Engineer: The target is the antibiotic biosynthesis monooxygenase from Peptostreptococcus: MLTVFVRVKVKPNFEDDYVAAAKALVKSSRKELENITYDFCRIDGSDHEYCFVERWESYSSLEKHQASQHYIDAKAVFEELVEDIQTTIGEMI

The starting binder is a nanobody, numbered sequentially along its chain: EVQLVESGGGLVQPGGSLTLSCAASGSTFGLLYMAWYRQAPGKKRELVAGIYRNGNTLYMDSVKGRFTISRDNAKNSVYLQMNSLRAEDTAVYYCAAIEIADGELHFYWGQGTLVTVSS

A model of the two together, with the target as the first chain:
């Protein structure tokens, strides 16, 4: 069981477009059989920073997610909207 | 479903100009992003220019100052004004769009329009 934490800093003036795309990614990702949770959050105290908090059954589940059309489509949008992105993956103890 | 129709390609001499047009049909106000990509023979498809519904634009470095992307949201259309054309701009140019429908992202491609820059 994996937890994935993604922190992003969005380019100024692109926040509404980023949020729209992120919500669409959340909806599609929650339909994946091996997705346990998929949450999108604004970072408290910031207008430009957001995070995803995800839980997946396995590394194989995460690989299937990253190969999905909804992930590929969202990534194409996100690459143009973000200043910085950091991903941390942890296994549950 | 969104359909994209490109027009405006053709043969032009170096230093010349062309305007590409792309019209989207089947969309209301769900188009988040419209862009032009190009693919030269034997090369990967690459982003040329993009425009978001708020009007913010992106350009690849080699076209900055020569190409201008613009968008008419009322007509769901995007345009690429290409000035000071060079031989290296020869490619098939593809219109692309991203729509949000039923809370999901959908990526669409046009069929492409050929631009040839040659003496």
């Amino acid at each position: 069981m994996l937890t994935v934490f993604v922190r992003v800093k969005v380019k100024p003036n692109f926040e509404d477009d980023y949020v729209a795309a992120a919500k669409a990614l959340v909806k599609s990702s929650r339909k994946e059989l091996e997705n346990i949770t998929y949450d999108f959050c604004r970072i408290d105290g910031s207008d430009h920073e957001y995070c995803f908090v995800e839980r997946w059954e396995s590394y194989s589940s995460l690989e299937k997610h990253q190969a999905s059309q909804h992930y590929i489509d969202a990534k194409a949008v996100f690459e143009e909207l973000v200043e910085d992105i950091q991903t941390t993956i942890g296994e549950m103890i | 479903e969104v359909q994209l129709v490109e027009s405006g390609g053709g043969l032009v001499q170096p230093g010349g100009s062309l305007t590409l047009s792309c019209a989207a049909s089947g969309s209301t106000f769900g188009l988040l992003y419209m862009a032009w990509y190009r693919q030269a023979p034997g090369k990967k498809r690459e982003l040329v220019a993009g425009i978001y519904r708020n009007g913010n634009t992106l350009y690849m470095d080699s076209v900055k100052g020569r190409f201008t992307i613009s968008r008419d949201n009322a007509k769901n259309s995007v345009y690429l004004q290409m000035n000071s054309l060079r031989a290296e701009d020869t490619a098939v140019y593809y219109c692309a769009a991203i729509e949000i429908a039923d809370g999901e992202l959908h990526f669409y491609w046009g069929q492409g329009t050929l631009v040839t820059v040659s003496s």

Analyst: All structures and binding effects discussed here are computed predictions, not laboratory measurements.

Engineer: The first mutant is Gly103Trp, in the binder's CDR3 loop, where the glycine only brushes the target's Lys23, Ala24 and Lys27. Is it predicted to strengthen or weaken binding?

Analyst: Predicted to weaken it, so the starting design remains the template, the best so far and the base for each edit. The mutant has no reliable modelled pose, but there may be too little room for an indole ring beside this target helix.

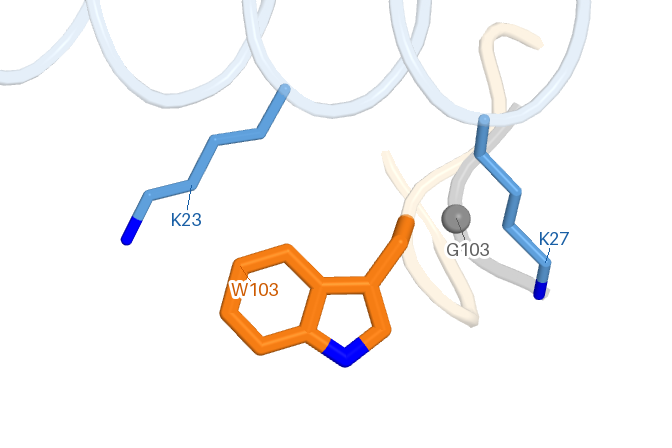
Gly103Trp, with the old residue in gray, the new side chain in orange and the target's Lys23 and Lys27 in blue. In every panel, a dashed line is a polar contact in that particular model; only those that persist from model to model count as bonds in the text.

Engineer: In CDR2, Tyr52 rests against the target's Phe14, Asp17 and Leu81, while Glu104 in CDR3 forms a salt bridge with target Lys31. Is predicted binding better after Tyr52Phe with Glu104Ser, or not?

Analyst: Not better; about unchanged, so neither edit is kept. Phe52 touches the same residues, and Ser104 trades the salt bridge for a hydrogen bond to target Ser28. Target Asp17 loses binder Leu32 but gains hydrogen bonds from Asn54 and Asn56, and binder Phe107 reaches target Ala76. Gains and losses may cancel.

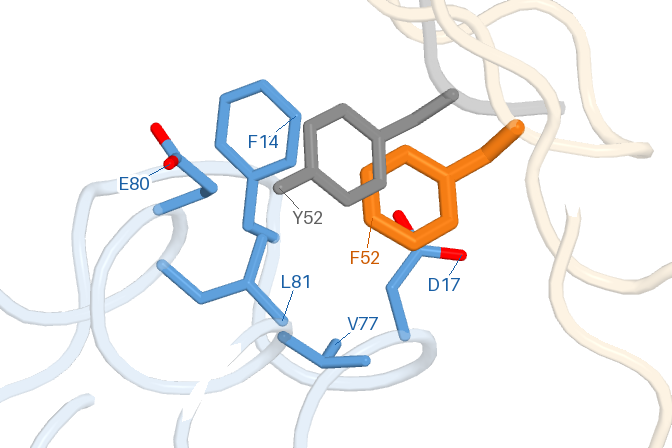
Tyr52Phe with the target's Phe14, Asp17, Val77, Glu80 and Leu81.

Engineer: Gly103Pro replaces the glycine that skims the target's Lys23, Ala24 and Lys27. Is binding tightened or loosened?

Analyst: Loosened, by the look of the prediction, and the glycine stays. No dependable pose shows the new contacts. Proline adds bulk and restricts the backbone, either of which could disturb this loop.

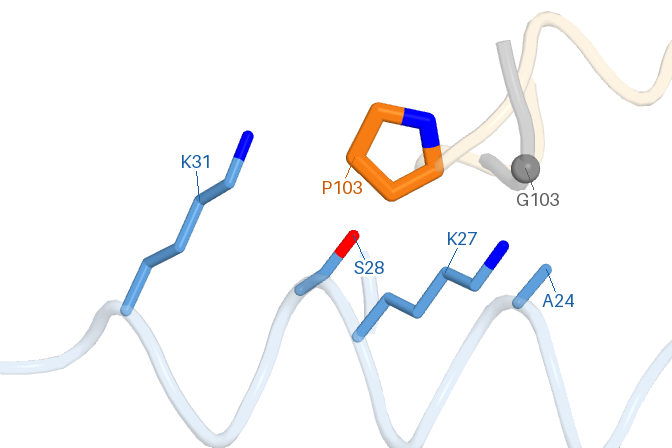
Gly103Pro with the target's Ala24, Lys27, Ser28 and Lys31.

Engineer: Gly103Phe puts a phenyl ring at that same lightly touching position. Is it expected to strengthen or weaken binding?

Analyst: Expected to weaken it, so the template holds. The placement is again uncertain. With tryptophan, proline and phenylalanine all faring worse, I infer that the loop needs glycine's small size or backbone freedom.

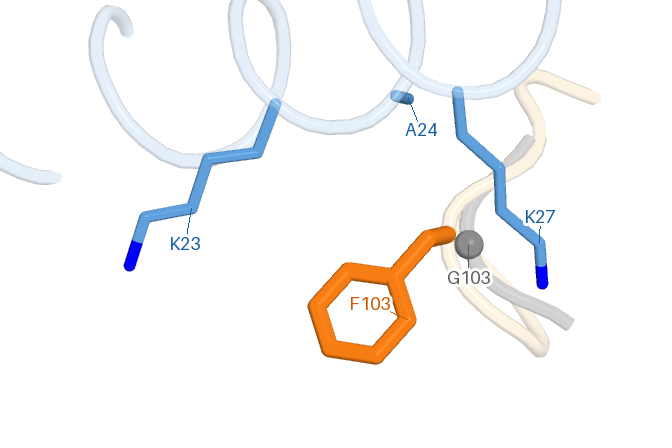
Gly103Phe with the target's Lys23, Ala24 and Lys27.

Engineer: In CDR1, Leu32 lies against the target's Asp17. Is modelled binding better after Leu32Lys, or not?

Analyst: It's worse, and the edit is dropped. A lysine near an aspartate might suggest a salt bridge, but there is no trustworthy pose to support one. Partly burying a charge could cost more than it returns.

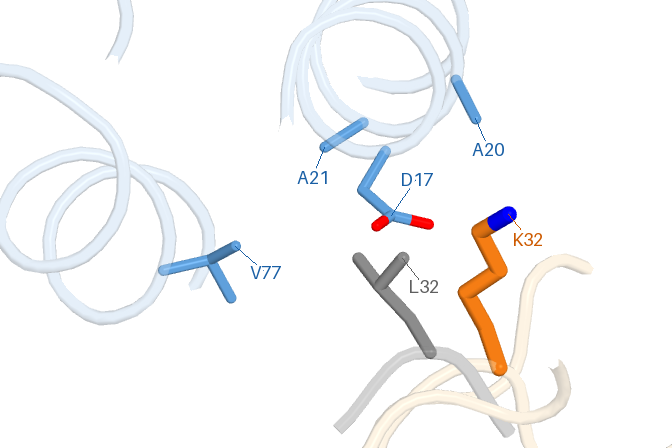
Leu32Lys with the target's Asp17, Ala20, Ala21 and Val77.

Engineer: Binder Tyr52 covers the target's Phe14, Asp17 and Leu81, and Phe107 in CDR3 leans on target Asp73. With Tyr52Leu and Phe107Gly together, is binding tightened or loosened?

Analyst: Seemingly neither, in the prediction, so the template is unchanged. Leu52 keeps the same partners, and the Gly107 backbone hydrogen-bonds to Asp73. Binder Asn54 also bonds to Asp17, while Ile98 and Ile100 reach the target's Asp73 and Ala24, respectively. Neither aromatic ring looks indispensable, though one edit could be masking the other.

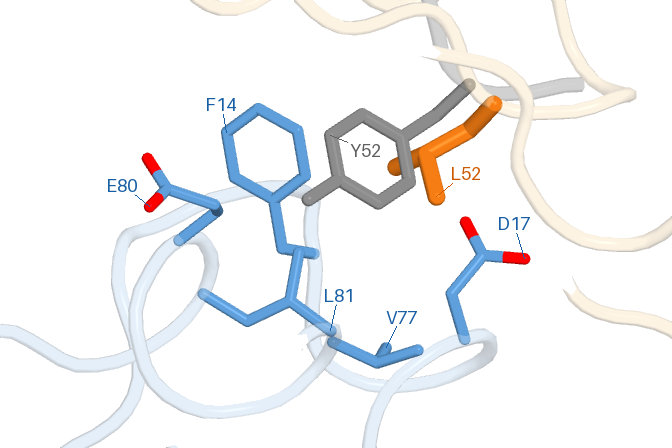
Tyr52Leu with the target's Phe14, Asp17, Val77, Glu80 and Leu81.

Engineer: Tyr52His changes only that tyrosine over the target's Phe14, Asp17 and Leu81. Is this mutant predicted to strengthen or weaken binding?

Analyst: Predicted to weaken it, so tyrosine stays. The complex is too uncertain to read contacts from. Phenylalanine and leucine are tolerated here in paired edits, which suggests that histidine is too polar for the patch around Phe14 and Leu81.

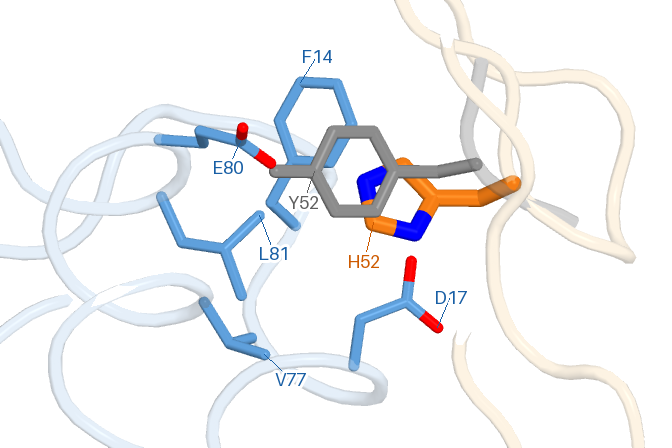
Tyr52His with the target's Phe14, Asp17, Val77, Glu80 and Leu81.

Engineer: Back to binder Phe107, which rests on the target's Asp73. Is predicted binding better after Phe107Leu, or not?

Analyst: Far better, yes, and this mutant becomes the template. Leu107 still sits against Asp73 and adds a hydrogen bond to it from the binder's backbone. Binder Asn54 and Asn56 bond to target Asp17 as Leu32 eases away, and Ile100 replaces Leu105 against target Ala24. Leucine may let the backbone settle in while retaining packing that glycine cannot supply.

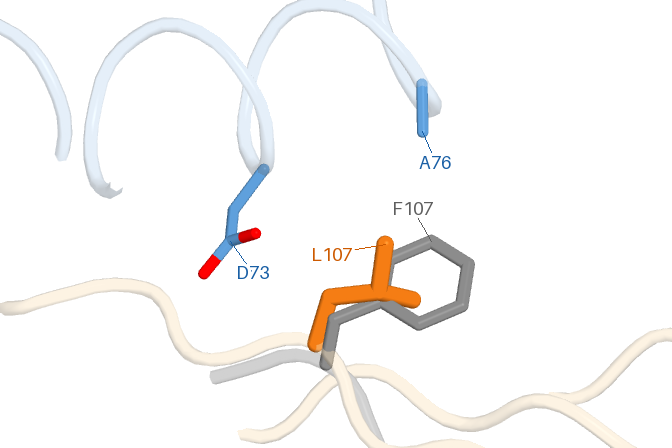
Phe107Leu with the target's Asp73 and Ala76.

Engineer: In this template, Leu58 of CDR2 contacts the target's Phe14 and Glu80. With Leu58Tyr, is binding tightened or loosened?

Analyst: Greatly loosened, going by the prediction, so leucine stays. Tyr58 keeps Glu80 but loses Phe14. Binder Leu32 returns to target Asp17, but the Asn54 and Asn56 hydrogen bonds to that residue disappear, as does one from Glu104 to target Ser28. The larger ring may nudge the binder out of position.

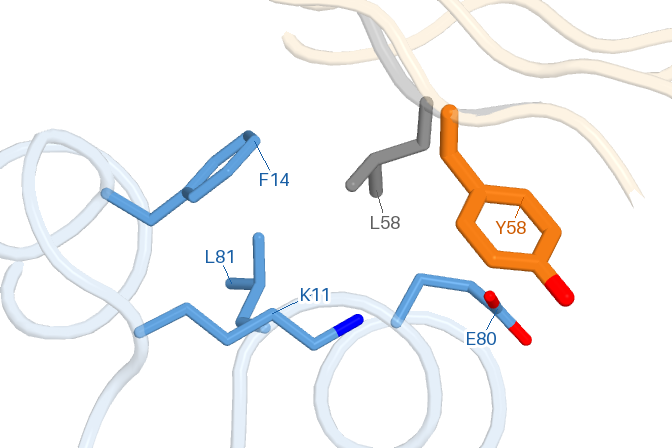
Leu58Tyr with the target's Lys11, Phe14, Glu80 and Leu81.

Engineer: Tyr33 in CDR1 has no steady target contact. Binder Glu104 lies along the target's Lys27, hydrogen-bonds to Ser28 and pairs with the charge of Lys31. Is Tyr33Phe with Glu104Asp expected to strengthen or weaken binding?

Analyst: Expected to weaken it sharply, and both edits are dropped. Asp104 only grazes that helix. Binder Asn54 and Asn56 lose their bonds to target Asp17, which Leu32 touches again, and Ile100 leaves target Ala24. Aspartate may hold its charge short of Lys31. However, the small, neutral serine is tolerated in an earlier pair, and Tyr33Phe could share the blame.

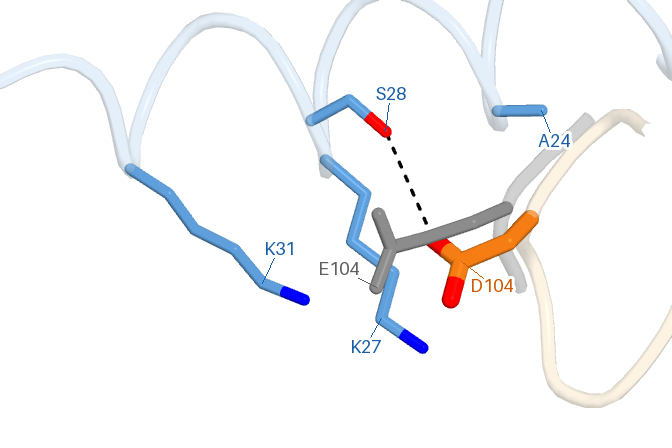
Glu104Asp with the target's Ala24, Lys27, Ser28 and Lys31.

Engineer: Thr57 in CDR2 makes only glancing contact with the target's Phe14. Is computed binding better after Thr57Leu, or not?

Analyst: Better, yes, and Leu57 joins the template. Its contact with Phe14 is just as marginal and nothing changes elsewhere, so the contacts don't explain the gain.

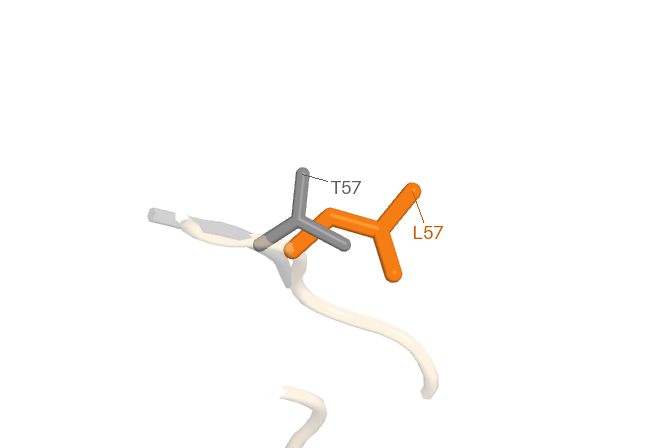
Thr57Leu, with no target residue close enough to be drawn.

Engineer: Binder Leu32 now just brushes the target's Asp17 and Ala20, and Ile98 in CDR3 presses on target Val77. With Leu32Asn and Ile98Val, is binding tightened or loosened?

Analyst: Tightened, by the look of the model, and both edits enter the template. Asn32 has no steady target contact, and Val98 hardly reaches Val77. Binder Leu105 moves from target Ala74 onto Val77, while Ile100 leaves target Ala24. Trimming position 98 may let CDR3 resettle, but neither edit can be credited alone.

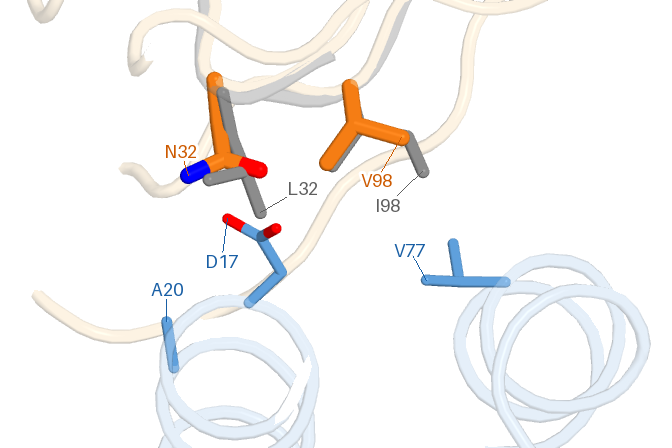
Ile98Val and Leu32Asn with the target's Asp17, Ala20 and Val77.

Engineer: Binder Tyr52 still meets the target's Phe14, Asp17 and Leu81. Is Tyr52Phe by itself predicted to strengthen or weaken binding?

Analyst: Neither; predicted binding stays about the same, and the template keeps tyrosine. Phe52 holds those contacts and picks up target Val77, which binder Leu105 lets go, while Ile100 regains target Ala24. The hydroxyl appears to matter little, consistent with a mainly hydrophobic role.

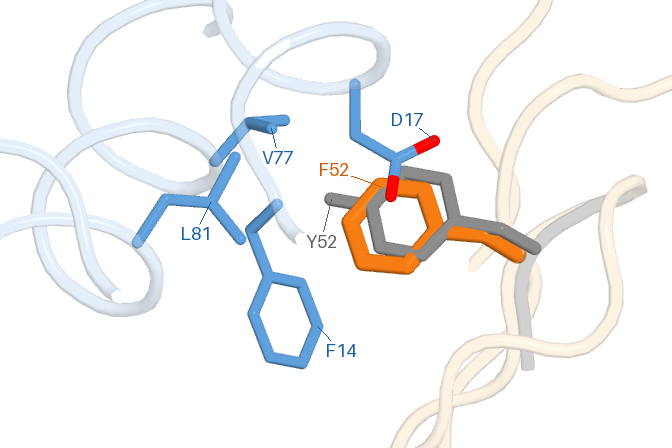
Tyr52Phe with the target's Phe14, Asp17, Val77 and Leu81.

Engineer: Binder Val98 skims the target's Val77, and Gly103 skims its Lys23, Ala24 and Lys27. Is predicted binding better after Val98Leu with Gly103Phe, or not?

Analyst: It's far worse, and neither is kept. Leu98 now presses on Val77 and Phe103 on Lys27, while binder Leu105 swaps Val77 for the target's Ala24 and Ala74. Binder Glu104 loses both Lys27 and its hydrogen bond to Ser28. The ring may displace the glutamate, which fits the other results at 103, though Val98Leu may contribute.

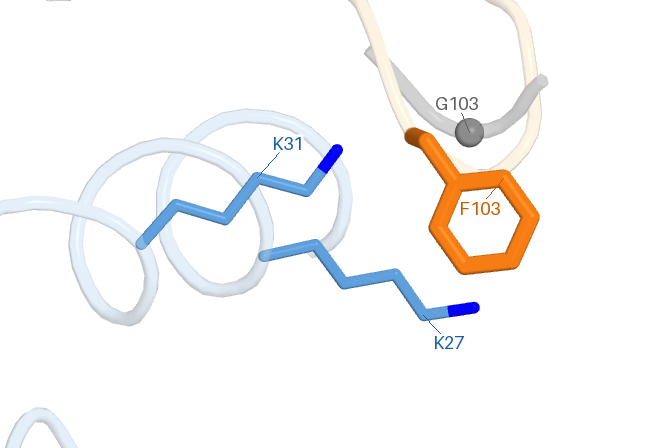
Gly103Phe with the target's Lys27 and Lys31.

Engineer: Asn56 in CDR2 touches the target's Phe14 and hydrogen-bonds to its Asp17 and the backbone of its Asn13. With Asn56Tyr, is binding tightened or loosened?

Analyst: Much loosened, according to the prediction, so asparagine stays. Tyr56 lies against Asn13 and Phe14 without those hydrogen bonds. Binder Asn54 takes up the Asn13 backbone, and Leu58 and Leu105 reach the target's Glu80 and Ala74, but Glu104 loses target Lys27 and Ser28. Extra packing apparently cannot replace a compact, well-placed amide.

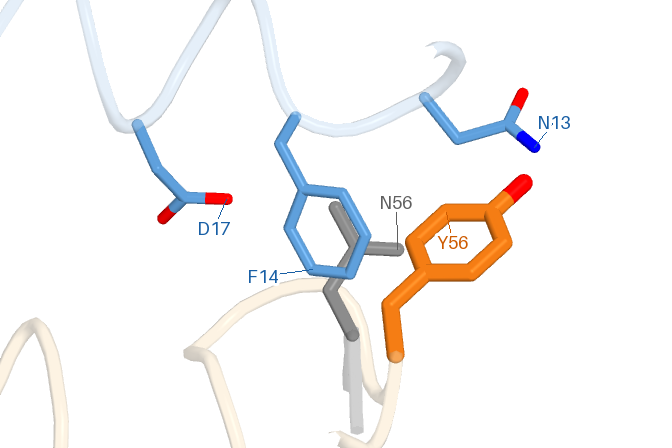
Asn56Tyr with the target's Asn13, Phe14 and Asp17.

Engineer: Binder Leu107 nestles against the target's Asp73 and bonds to it through its own backbone. Is Leu107Asn expected to strengthen or weaken binding?

Analyst: Expected to weaken it greatly, so leucine stays. Asn107 still touches Asp73, but the hydrogen bond now goes to the target's backbone, and binder Glu104 again loses target Lys27 and Ser28. The two side chains are similar in size, so the change in polarity probably shifts the loop.

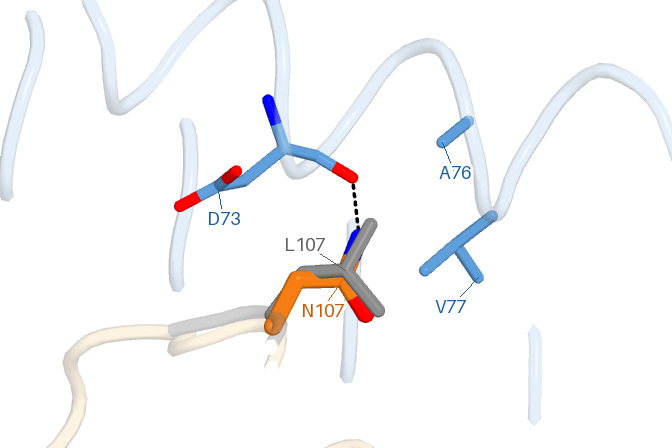
Leu107Asn with the target's Asp73, Ala76 and Val77.

Engineer: Which design ranks best overall?

Analyst: The template carrying Leu32Asn, Thr57Leu, Ile98Val and Phe107Leu, which has a confidently modelled interface and is predicted to bind far better than the start: EVQLVESGGGLVQPGGSLTLSCAASGSTFGLNYMAWYRQAPGKKRELVAGIYRNGNLLYMDSVKGRFTISRDNAKNSVYLQMNSLRAEDTAVYYCAAVEIADGELHLYWGQGTLVTVSS

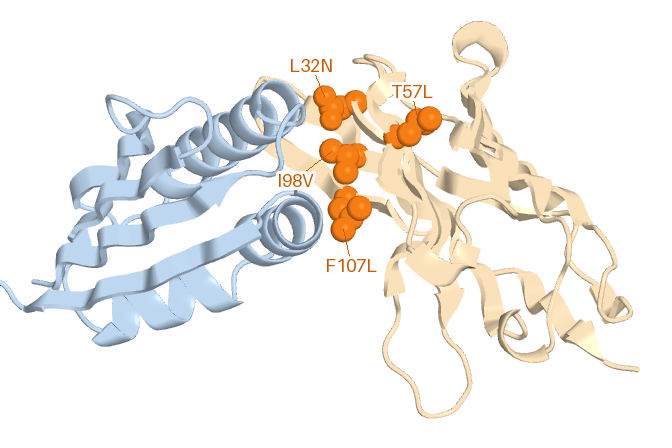
The whole final complex, with the target in pale blue, the binder in pale orange and the side chains that differ from the start as orange spheres.

Engineer: So what does this target want from a binder?

Analyst: The predictions favor an interface carried by CDR2 and CDR3 across a mostly helical surface, with framework Leu47 against target Glu80. In CDR2, they favor a hydrophobic side chain at 52, such as tyrosine or phenylalanine, over the target's Phe14 and Leu81, with Leu58 also on Phe14. Asn54 and Asn56 supply small amides for hydrogen bonds to target Asp17.

In CDR3, they favor leucine at 107 against target Asp73, the clearest single gain, and glycine at 103. Hydrophobic Ile100 and Leu105 cover the target's Ala20, Ala21 and Val77, and the Asp102 backbone bonds to target Lys27, though no mutant varies these binder positions. Glu104 reaches the target's Ser28 and Lys31. Leu57 and the pairing of Asn32 with Val98 are also favored, despite little direct contact.

The predictions disfavor bulky rings or proline at 103, tyrosine at 56 or 58, histidine at 52, lysine at 32, asparagine at 107, and Asp104 combined with Phe33.